Student: The target is the Rap1a immunity protein domain-containing protein from Bosea sp. BK604.

Target sequence: MRRWLALAGFVAVMVTATSARAEMAAKLWLERYDAAGDGKPVYEIQIRSIENGISWVQASLKTEKTICPPGNLVLQDKQIVSILREASRRNPDIADAPLGAALFYSLRGVFPCDKR

Starting antibody Fv: VH: EVQLQESGPSLVKPSQTLSLTCSVTGDSITSGHWSWIRKFPGNKLEYMGYIYDDGGTDYHPSLKSRISITRDTSKNQYYLQLNSVTTEDTATYYCASSGLKVWGAGTTVTVSS VL: DIVLTQSPATLSVTPGDSVSLSCRASQSVDLLLHWYQQKSHESPRLLIKYANTLMSGIPSRFSGSGSGTDFTLSINSVETEDFGMYFCQQSISEGPTFGGGTKLEIK

Computed backbone of the complex, before any changes:
């Protein structure tokens, strides 16, 4: 009974929330960020979390990593947003990509590894 | 919903300027990216450039010296100018929406004396 | 420029066959590889974006796979409406490029 009540409540929340967030294109995300006013920190937490995930995966790839920032660089949340925005402006396929993919391609463009 | 239609001359003389119009319906050209692509005889496709939602442009490096893409937001139209054409510019010209999702029907331009 | 090499140049098949079309990039394009169909006297139609994302309205018999430099467009059980030209396109660099195309024709 406890599991089924939690599942029923979780399914209702998940149906309304997960589909919209998981597939949001970078262009739409940026539009909502620009319109968010006092809500901007929620967007900044989201993009920071995605950047953290990308960074952890890149660290595990050793010589196969494709994003090579300067060794002691720490990006601010607004810098991550700026990287996404400029890449999306210059490349329509980044603008139309799901947010996570768009950020990955944006970071690769700004911080390429040698010969990659 | 989104529809694009190319218009302009079908014949242009060498050394002249090729001018084409793309008329857009179903969306505003102040939203997204709007592109020009051409297809040469022999089925080779070449991406030419695009115009941003704010009017900025980005051109293929091989064309930067002769290409201009402009727009008229009041008519919901954008334009291609290609200067100093040669017979090698003979192609079918397409306009296309952001991400090349929707293409116009194409207009064939022959460059000949 | 990033060169995209499509093979074979022509593929002759009977309706009902399953086929695979190859696109190879001269350097990595990650997943920024897209597939188009162009039938005679028509404009190109986008089939697949980002190597494997099927566009809305495209039949499920089409699929894409690959990453980096090697990409494949697959058609499971070719239908008569599928004959025509197929192009790959990369968008990782400024100056996107297209492959030379594969002609899918009836045997």
């Amino acid at each position: 009974m406890r599991r089924w009540l939690a599942l029923a409540g979780f399914v209702a929340v998940m149906v309304t929330a997960t589909s919209a967030r998981a597939e949001m294109a970078a262009k739409l995300w940026l539009e909502r960020y620009d319109a968010a006013g006092d809500g901007k920190p929620v967007y900044e937490i989201q993009i920071r979390s995605i950047e953290n995930g990308i960074s952890w995966v890149q660290a595990s790839l050793k010589t196969e990593k494709t994003i090579c920032p300067p060794g002691n660089l720490v990006l601010q949340d607004k810098q991550i947003v700026s990287i996404l925005r400029e890449a999306s402006r210059r490349n329509p396929d980044i603008a139309d990509a799901p947010l996570g993919a768009a950020l990955f391609y944006s970071l690769r463009g700004v911080f390429p590894c040698d010969k990659r | 919903e989104v529809q694009l239609q190319e218009s302009g001359p079908s014949l242009v003389k060498p050394s002249q300027t090729l001018s084409l119009t793309c008329s857009v319906t179903g969306d505003s050209i102040t939203s997204g990216h709007w592109s020009w692509i051409r297809k040469f005889p022999g089925n080779k496709l070449e991406y030419m450039g695009y115009i941003y939602d704010d009017g900025g442009t980005d051109y293929h490096p091989s064309l930067k010296s002769r290409i201009s893409i402009t727009r008229d937001t009041s008519k919901n139209q954008y334009y291609l100018q290609l200067n100093s054409v040669t017979t090698e510019d003979t192609a079918t010209y397409y306009c296309a929406s952001s991400g090349l999702k929707v293409w116009g029907a194409g207009t064939t331009v022959t460059v000949s004396s | 420029d990033i060169v995209l090499t499509q093979s074979p140049a022509t593929l002759s098949v009977t309706p009902g066959d399953s086929v695979s079309l190859s696109c190879r990039a001269s350097q990595s394009v990650d997943l920024l590889l897209h597939w188009y169909q162009q039938k005679s006297h028509e404009s190109p139609r986008l089939l697949i974006k980002y190597a494997n994302t099927l566009m809305s309205g495209i039949p499920s018999r089409f699929s894409g796979s690959g990453s980096g430099t090697d990409f494949t467009l697959s058609i499971n059980s070719v239908e008569t409406e599928d004959f025509g030209m197929y192009f790959c396109q990369q968008s990782i660099s400024e100056g996107p490029t297209f492959g030379g195309g594969t002609k899918l024709e009836i045997k």

All structures and binding changes here are computed predictions, unconfirmed by measurement.

With each chain numbered sequentially, what do heavy-chain Asp54Tyr and light-chain Asp30Tyr do in the first trial?

Tutor: The pair is predicted to be very harmful. Heavy-chain Asp54 in CDR-H2 forms a salt bridge with target Arg89, and light-chain Asp30 in CDR-L1 forms one with target Arg108. The variant has no reliable pose, plausibly because neutral tyrosines cannot replace those charges.

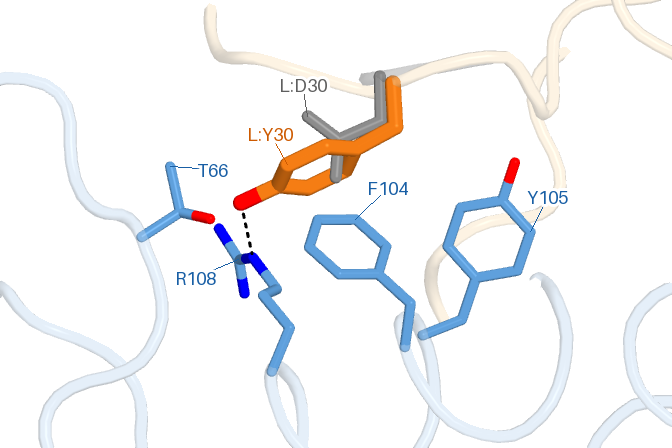
Light-chain Asp30Tyr, with the old side chain gray, the new one orange, and target Phe104, Tyr105 and Arg108 blue. The close-ups each come from a single predicted structure, whose polar contacts are dashed; only those that persist from model to model count as bonds in the text.

Student: What about light-chain Leu31Tyr and Leu32Glu?

Tutor: That variant ranks far lower than the start. In CDR-L1, Leu32 rests against target Tyr105, which Leu31 only grazes. The new contacts are uncertain, but burying a charge in place of leucine may be costly.

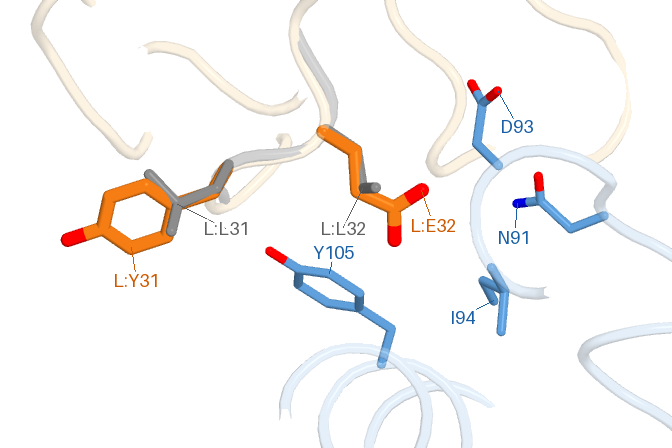
Light-chain Leu31Tyr and Leu32Glu, overlaid on the earlier pose near target Asp93 and Tyr105.

Student: And heavy-chain Tyr52Ile with light-chain Asp30Ile, Ser91Ala and Ile92Ser?

Tutor: The result is much less likely to bind, by the model. Originally, heavy-chain Tyr52 lies against target Arg89. In CDR-L3, Ser91 hydrogen-bonds to target Asn91 and Asp93, while Ile92 joins light-chain Asp30 against target Arg108. With so much disturbed and no dependable pose, no single edit can be blamed.

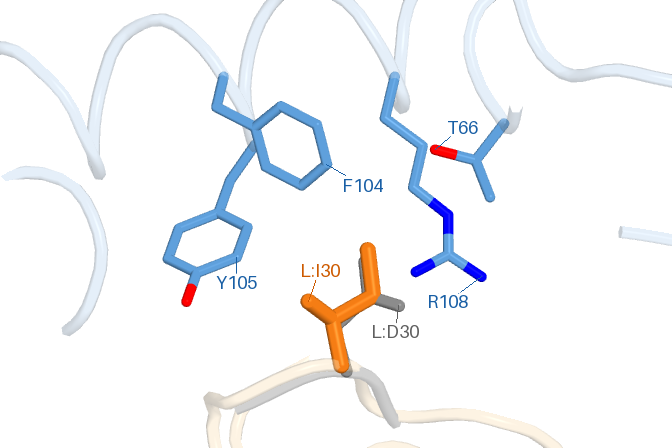
Light-chain Asp30Ile, overlaid on the earlier pose near target Tyr105 and Arg108.

Student: How do heavy-chain Gly32Leu and Gly99Ala fare?

Tutor: A much weaker binder is expected. Gly32 in CDR-H1 brushes target Lys27, and Gly99 in CDR-H3 skims target Pro92, Asp93 and Asp96. Such faint contacts explain little, and the variant's placement is unclear. Perhaps the loops need glycine's small size or flexibility.

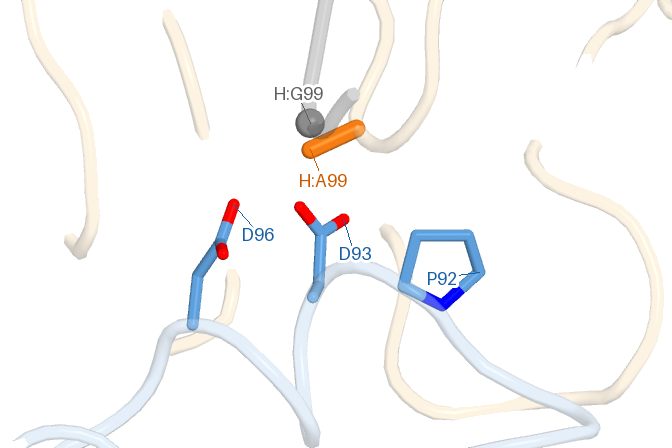
Heavy-chain Gly99Ala beside target Pro92, Asp93 and Asp96.

Student: What happens with light-chain Asp30Met and Leu32Val?

Tutor: They are predicted to be very harmful, leaving no trustworthy pose. Methionine cannot keep the salt bridge to target Arg108, and the shorter valine may fall short of target Tyr105.

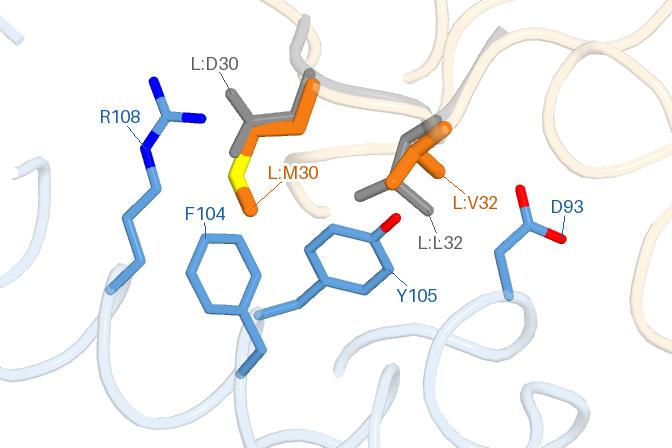
Light-chain Asp30Met and Leu32Val, overlaid on the earlier pose near target Tyr105 and Arg108.

Student: And heavy-chain Gly32Arg with Asp58Asn?

Tutor: This ranks far lower, so the start remains the best design so far. Gly32 only grazes target Lys27, as Asp58 in CDR-H2 does target Arg90. No clear pose emerges, but adding a positive charge near lysine and removing a negative one near arginine could both hurt.

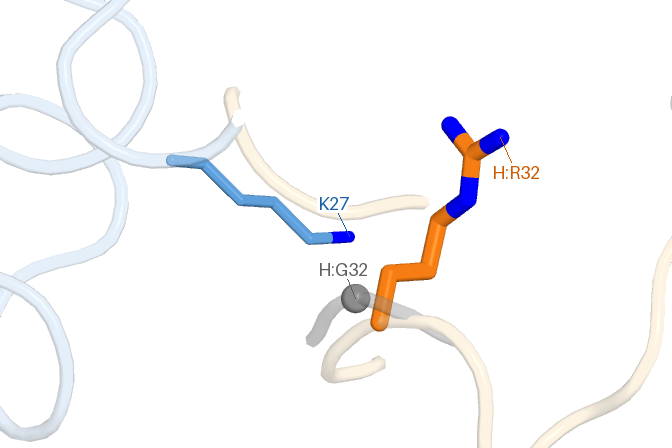
Heavy-chain Gly32Arg, overlaid on the earlier pose near target Lys27.

Student: What do heavy-chain His33Gln and Tyr52Asp do?

Tutor: Together they are predicted to be helpful, and both carry forward. In CDR-H1, Gln33 keeps histidine's contact with target Pro92 but loses its hydrogen bond to the target Arg89 backbone. Asp52 gives up tyrosine's packing against Arg89 without finding a steady partner. Some packing elsewhere disappears too, so the contacts do not explain the gain.

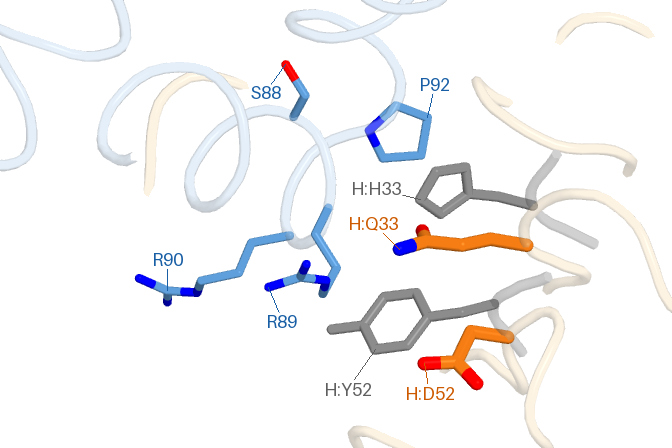
Heavy-chain His33Gln and Tyr52Asp beside target Arg89, Arg90 and Pro92.

Student: On that design, what about light-chain Asp30Val and Ile92Leu?

Tutor: The variant is expected to be a far weaker binder. Both original residues lie against target Arg108, and Asp30 also touches target Tyr105. The new arrangement is unresolved; losing the salt bridge to Arg108 is a likely cause, though leucine's different branching may contribute.

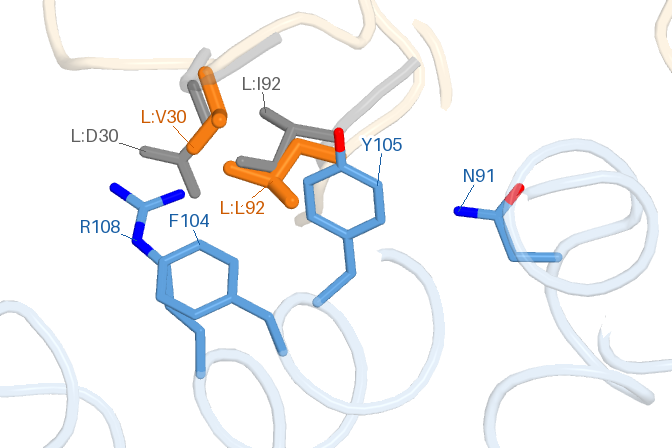
Light-chain Asp30Val and Ile92Leu beside target Asn91, Tyr105 and Arg108.

Student: And heavy-chain Gly99Asn with light-chain Lys49Arg?

Tutor: Binding becomes much less likely, by the model, and no reliable pose remains. Heavy-chain Gly99 sits close to target Pro92 and Asp93, while Lys49, in the light-chain framework, forms a salt bridge with Asp93. Arginine preserves that charge, so suspicion falls on replacing the glycine.

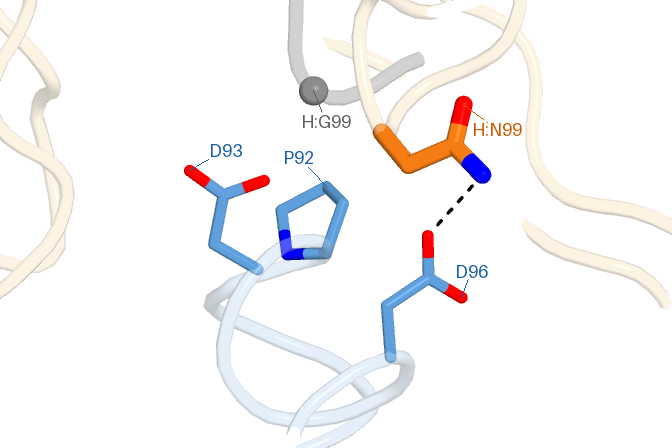
Heavy-chain Gly99Asn beside target Pro92, Asp93 and Asp96.

Student: What about light-chain His34Asn with Lys49Arg?

Tutor: This ranks higher and becomes the best design so far. Asn34 in CDR-L1 keeps histidine's hydrogen bond to target Asp93. Where lysine paired with Asp93 alone, Arg49 lies against both target Asp93 and Asp96 and forms salt bridges with them. Its broad charged group may suit this acidic patch, although neither edit is tested alone.

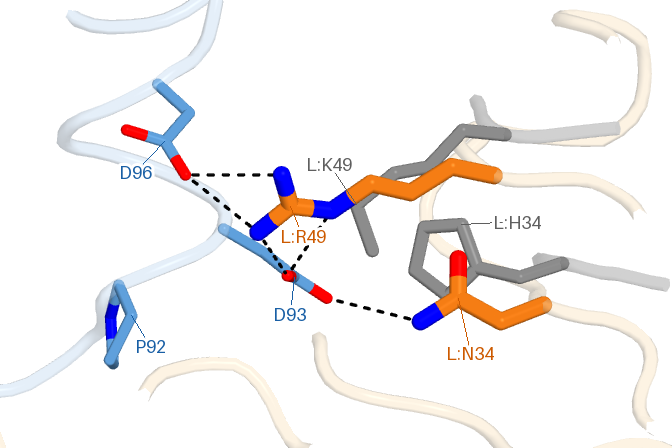
Light-chain His34Asn and Lys49Arg beside target Pro92, Asp93 and Asp96.

Student: How do heavy-chain Gln33Glu and light-chain Glu94Ser fare?

Tutor: They are predicted to be very harmful. By now, heavy-chain Gln33 touches target Pro92 and hydrogen-bonds to the backbone of target Arg89 and Arg90, whereas Glu94 in CDR-L3 has no steady partner. The new pose is uncertain, but glutamate lacks glutamine's hydrogen-bond donor, which those backbone contacts may need.

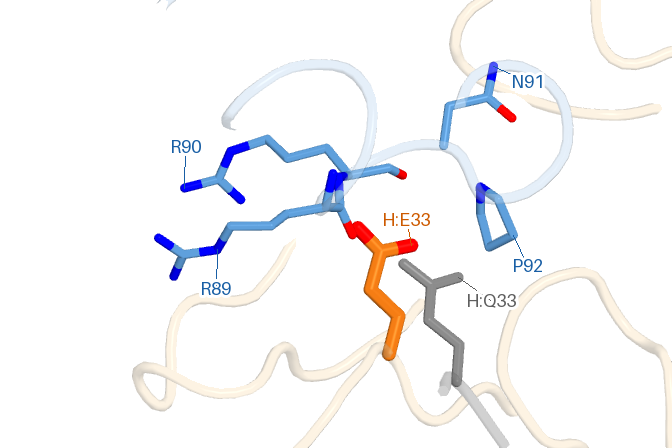
Heavy-chain Gln33Glu beside target Arg89, Arg90 and Pro92.

Student: And heavy-chain Asp52Met with light-chain Leu31Met?

Tutor: A stronger binder is expected, and both edits stay. Unlike the aspartate, heavy-chain Met52 settles against target Arg89, perhaps along its hydrocarbon stem. Light-chain Met31 hydrogen-bonds through its own backbone to target Tyr105, which leucine only brushed. Either change could account for the gain.

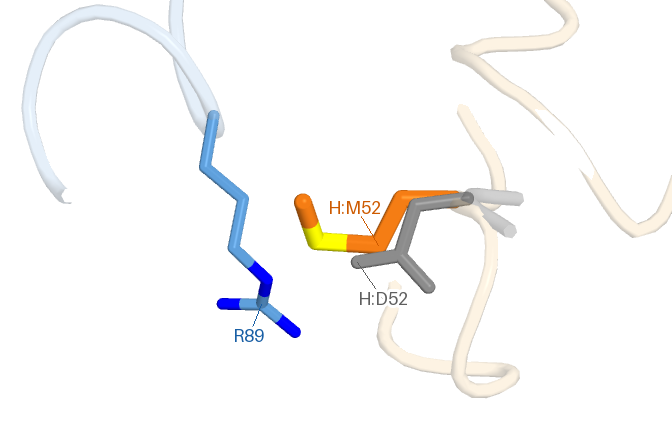
Heavy-chain Asp52Met beside target Arg89.

Student: What follows from heavy-chain Asp54Gln and Gly56Asp with light-chain Asp30Glu and Asn34His?

Tutor: This design is more likely to bind, by the model, and all four edits carry forward. The salt bridge to target Arg89 moves from heavy-chain position 54 to 56. The longer light-chain Glu30 keeps the contacts with target Tyr105 and Arg108, salt bridge included, and also reaches target Phe104. Restored light-chain His34 still hydrogen-bonds to target Asp93. The set apparently outweighs its losses, which include heavy-chain Asp53's salt bridge to Arg89 and light-chain Met31's hydrogen bond.

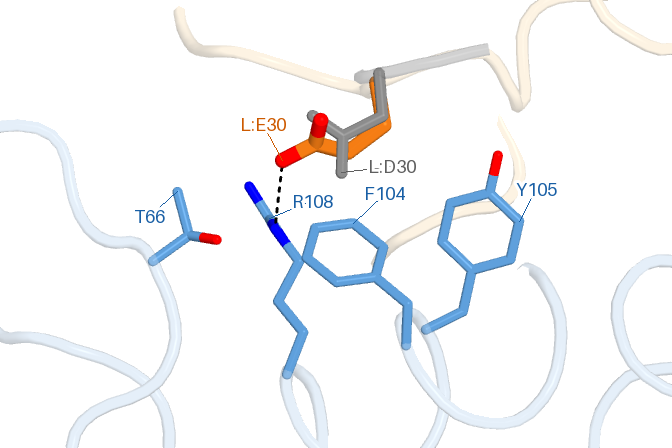
Light-chain Asp30Glu beside target Phe104, Tyr105 and Arg108.

Student: What about light-chain Glu30Leu and Ser91Ala?

Tutor: The variant ranks far lower than the best design so far. Leu30 still touches target Phe104 and Tyr105 but loses target Arg108, as does light-chain Ser28. Ala91 keeps its backbone hydrogen bond to target Asn91 but, lacking a hydroxyl, merely rests against target Asp93. This suggests that packing cannot replace the lost polar bonds.

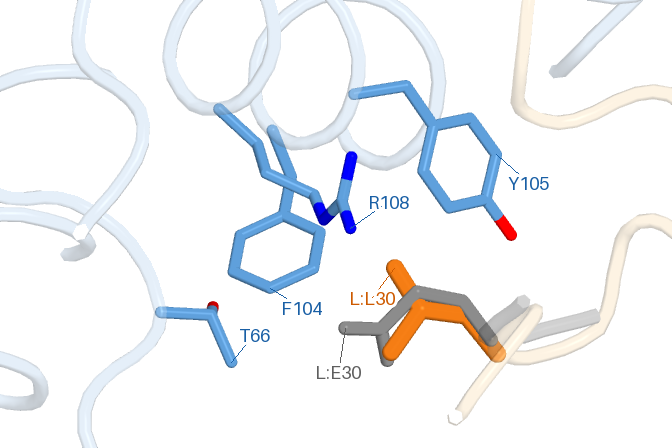
Light-chain Glu30Leu beside target Phe104, Tyr105 and Arg108.

Student: And heavy-chain Asp58Trp with light-chain Ser28Glu?

Tutor: They are predicted to be harmless but bring no clear gain, so neither is kept. Heavy-chain Trp58 loses the salt bridge that aspartate now makes with target Arg90. In possible compensation, heavy-chain Met52 reaches Arg90 and heavy-chain Asp53 regains target Arg89. Light-chain position 28 bonds to target Arg108 through its own backbone with either side chain.

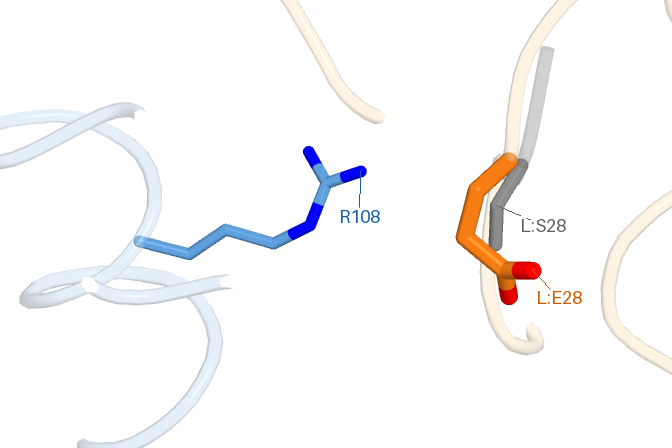
Light-chain Ser28Glu beside target Arg108.

Student: What do heavy-chain Met52Glu and Ser98Val do?

Tutor: They are expected to give a much weaker binder. Met52 lies against target Arg89, and Ser98 in CDR-H3 against target Pro92. Without a dependable pose, the cause is open: glutamate may pack poorly despite its complementary charge, or branched valine may crowd the proline.

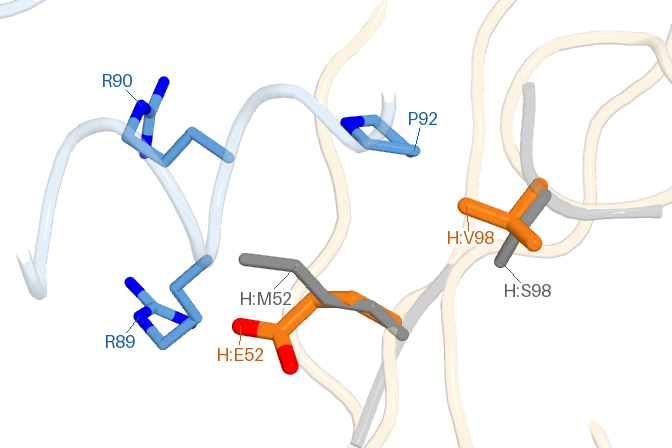
Heavy-chain Met52Glu and Ser98Val, overlaid on the earlier pose near target Arg89, Arg90 and Pro92.

Student: Which design is best overall?

Tutor: The one carrying heavy-chain His33Gln, Tyr52Met, Asp54Gln and Gly56Asp, with light-chain Asp30Glu, Leu31Met and Lys49Arg. It ranks far higher than the start, and its interface is confidently predicted.

Its sequence: VH: EVQLQESGPSLVKPSQTLSLTCSVTGDSITSGQWSWIRKFPGNKLEYMGYIMDQGDTDYHPSLKSRISITRDTSKNQYYLQLNSVTTEDTATYYCASSGLKVWGAGTTVTVSS VL: DIVLTQSPATLSVTPGDSVSLSCRASQSVEMLLHWYQQKSHESPRLLIRYANTLMSGIPSRFSGSGSGTDFTLSINSVETEDFGMYFCQQSISEGPTFGGGTKLEIK

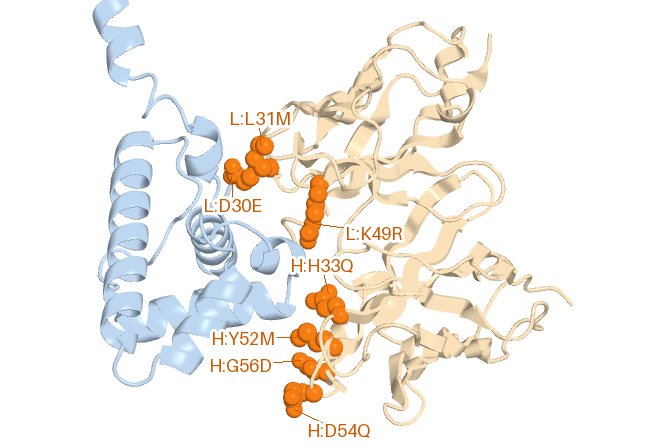
The final complex, with the target pale blue, the binder pale orange and side chains that differ from the start as orange spheres.

Student: So what does this target want from a binder?

Tutor: The predictions favor matching the charges on its helices, though edits always come in groups, so individual preferences are inferred. Target Arg108 calls for an acid at light-chain 30, where glutamate also reaches target Phe104. Nearby, nonpolar light-chain Leu32 and Ile92 cover target Tyr105 and Arg108. Target Arg89 and Arg90 pair with heavy-chain Asp56 and Asp58, the latter apparently dispensable, with heavy-chain Met52 packing alongside.

Target Asp93 and Asp96 suit positive partners, light-chain Arg49 and heavy-chain Lys101, with hydrogen bonds to Asp93 from light-chain His34, Tyr50 and Ser91. Around target Pro92, the predictions favor neutral Gln33 and small Ser98 in the heavy chain.

They disfavor removing the acid at light-chain 30 or the hydroxyl at light-chain 91, charging or shortening light-chain Leu32, putting an acid at heavy-chain 33, and enlarging heavy-chain Gly32 or Gly99. Every variant with such an edit ranks far lower.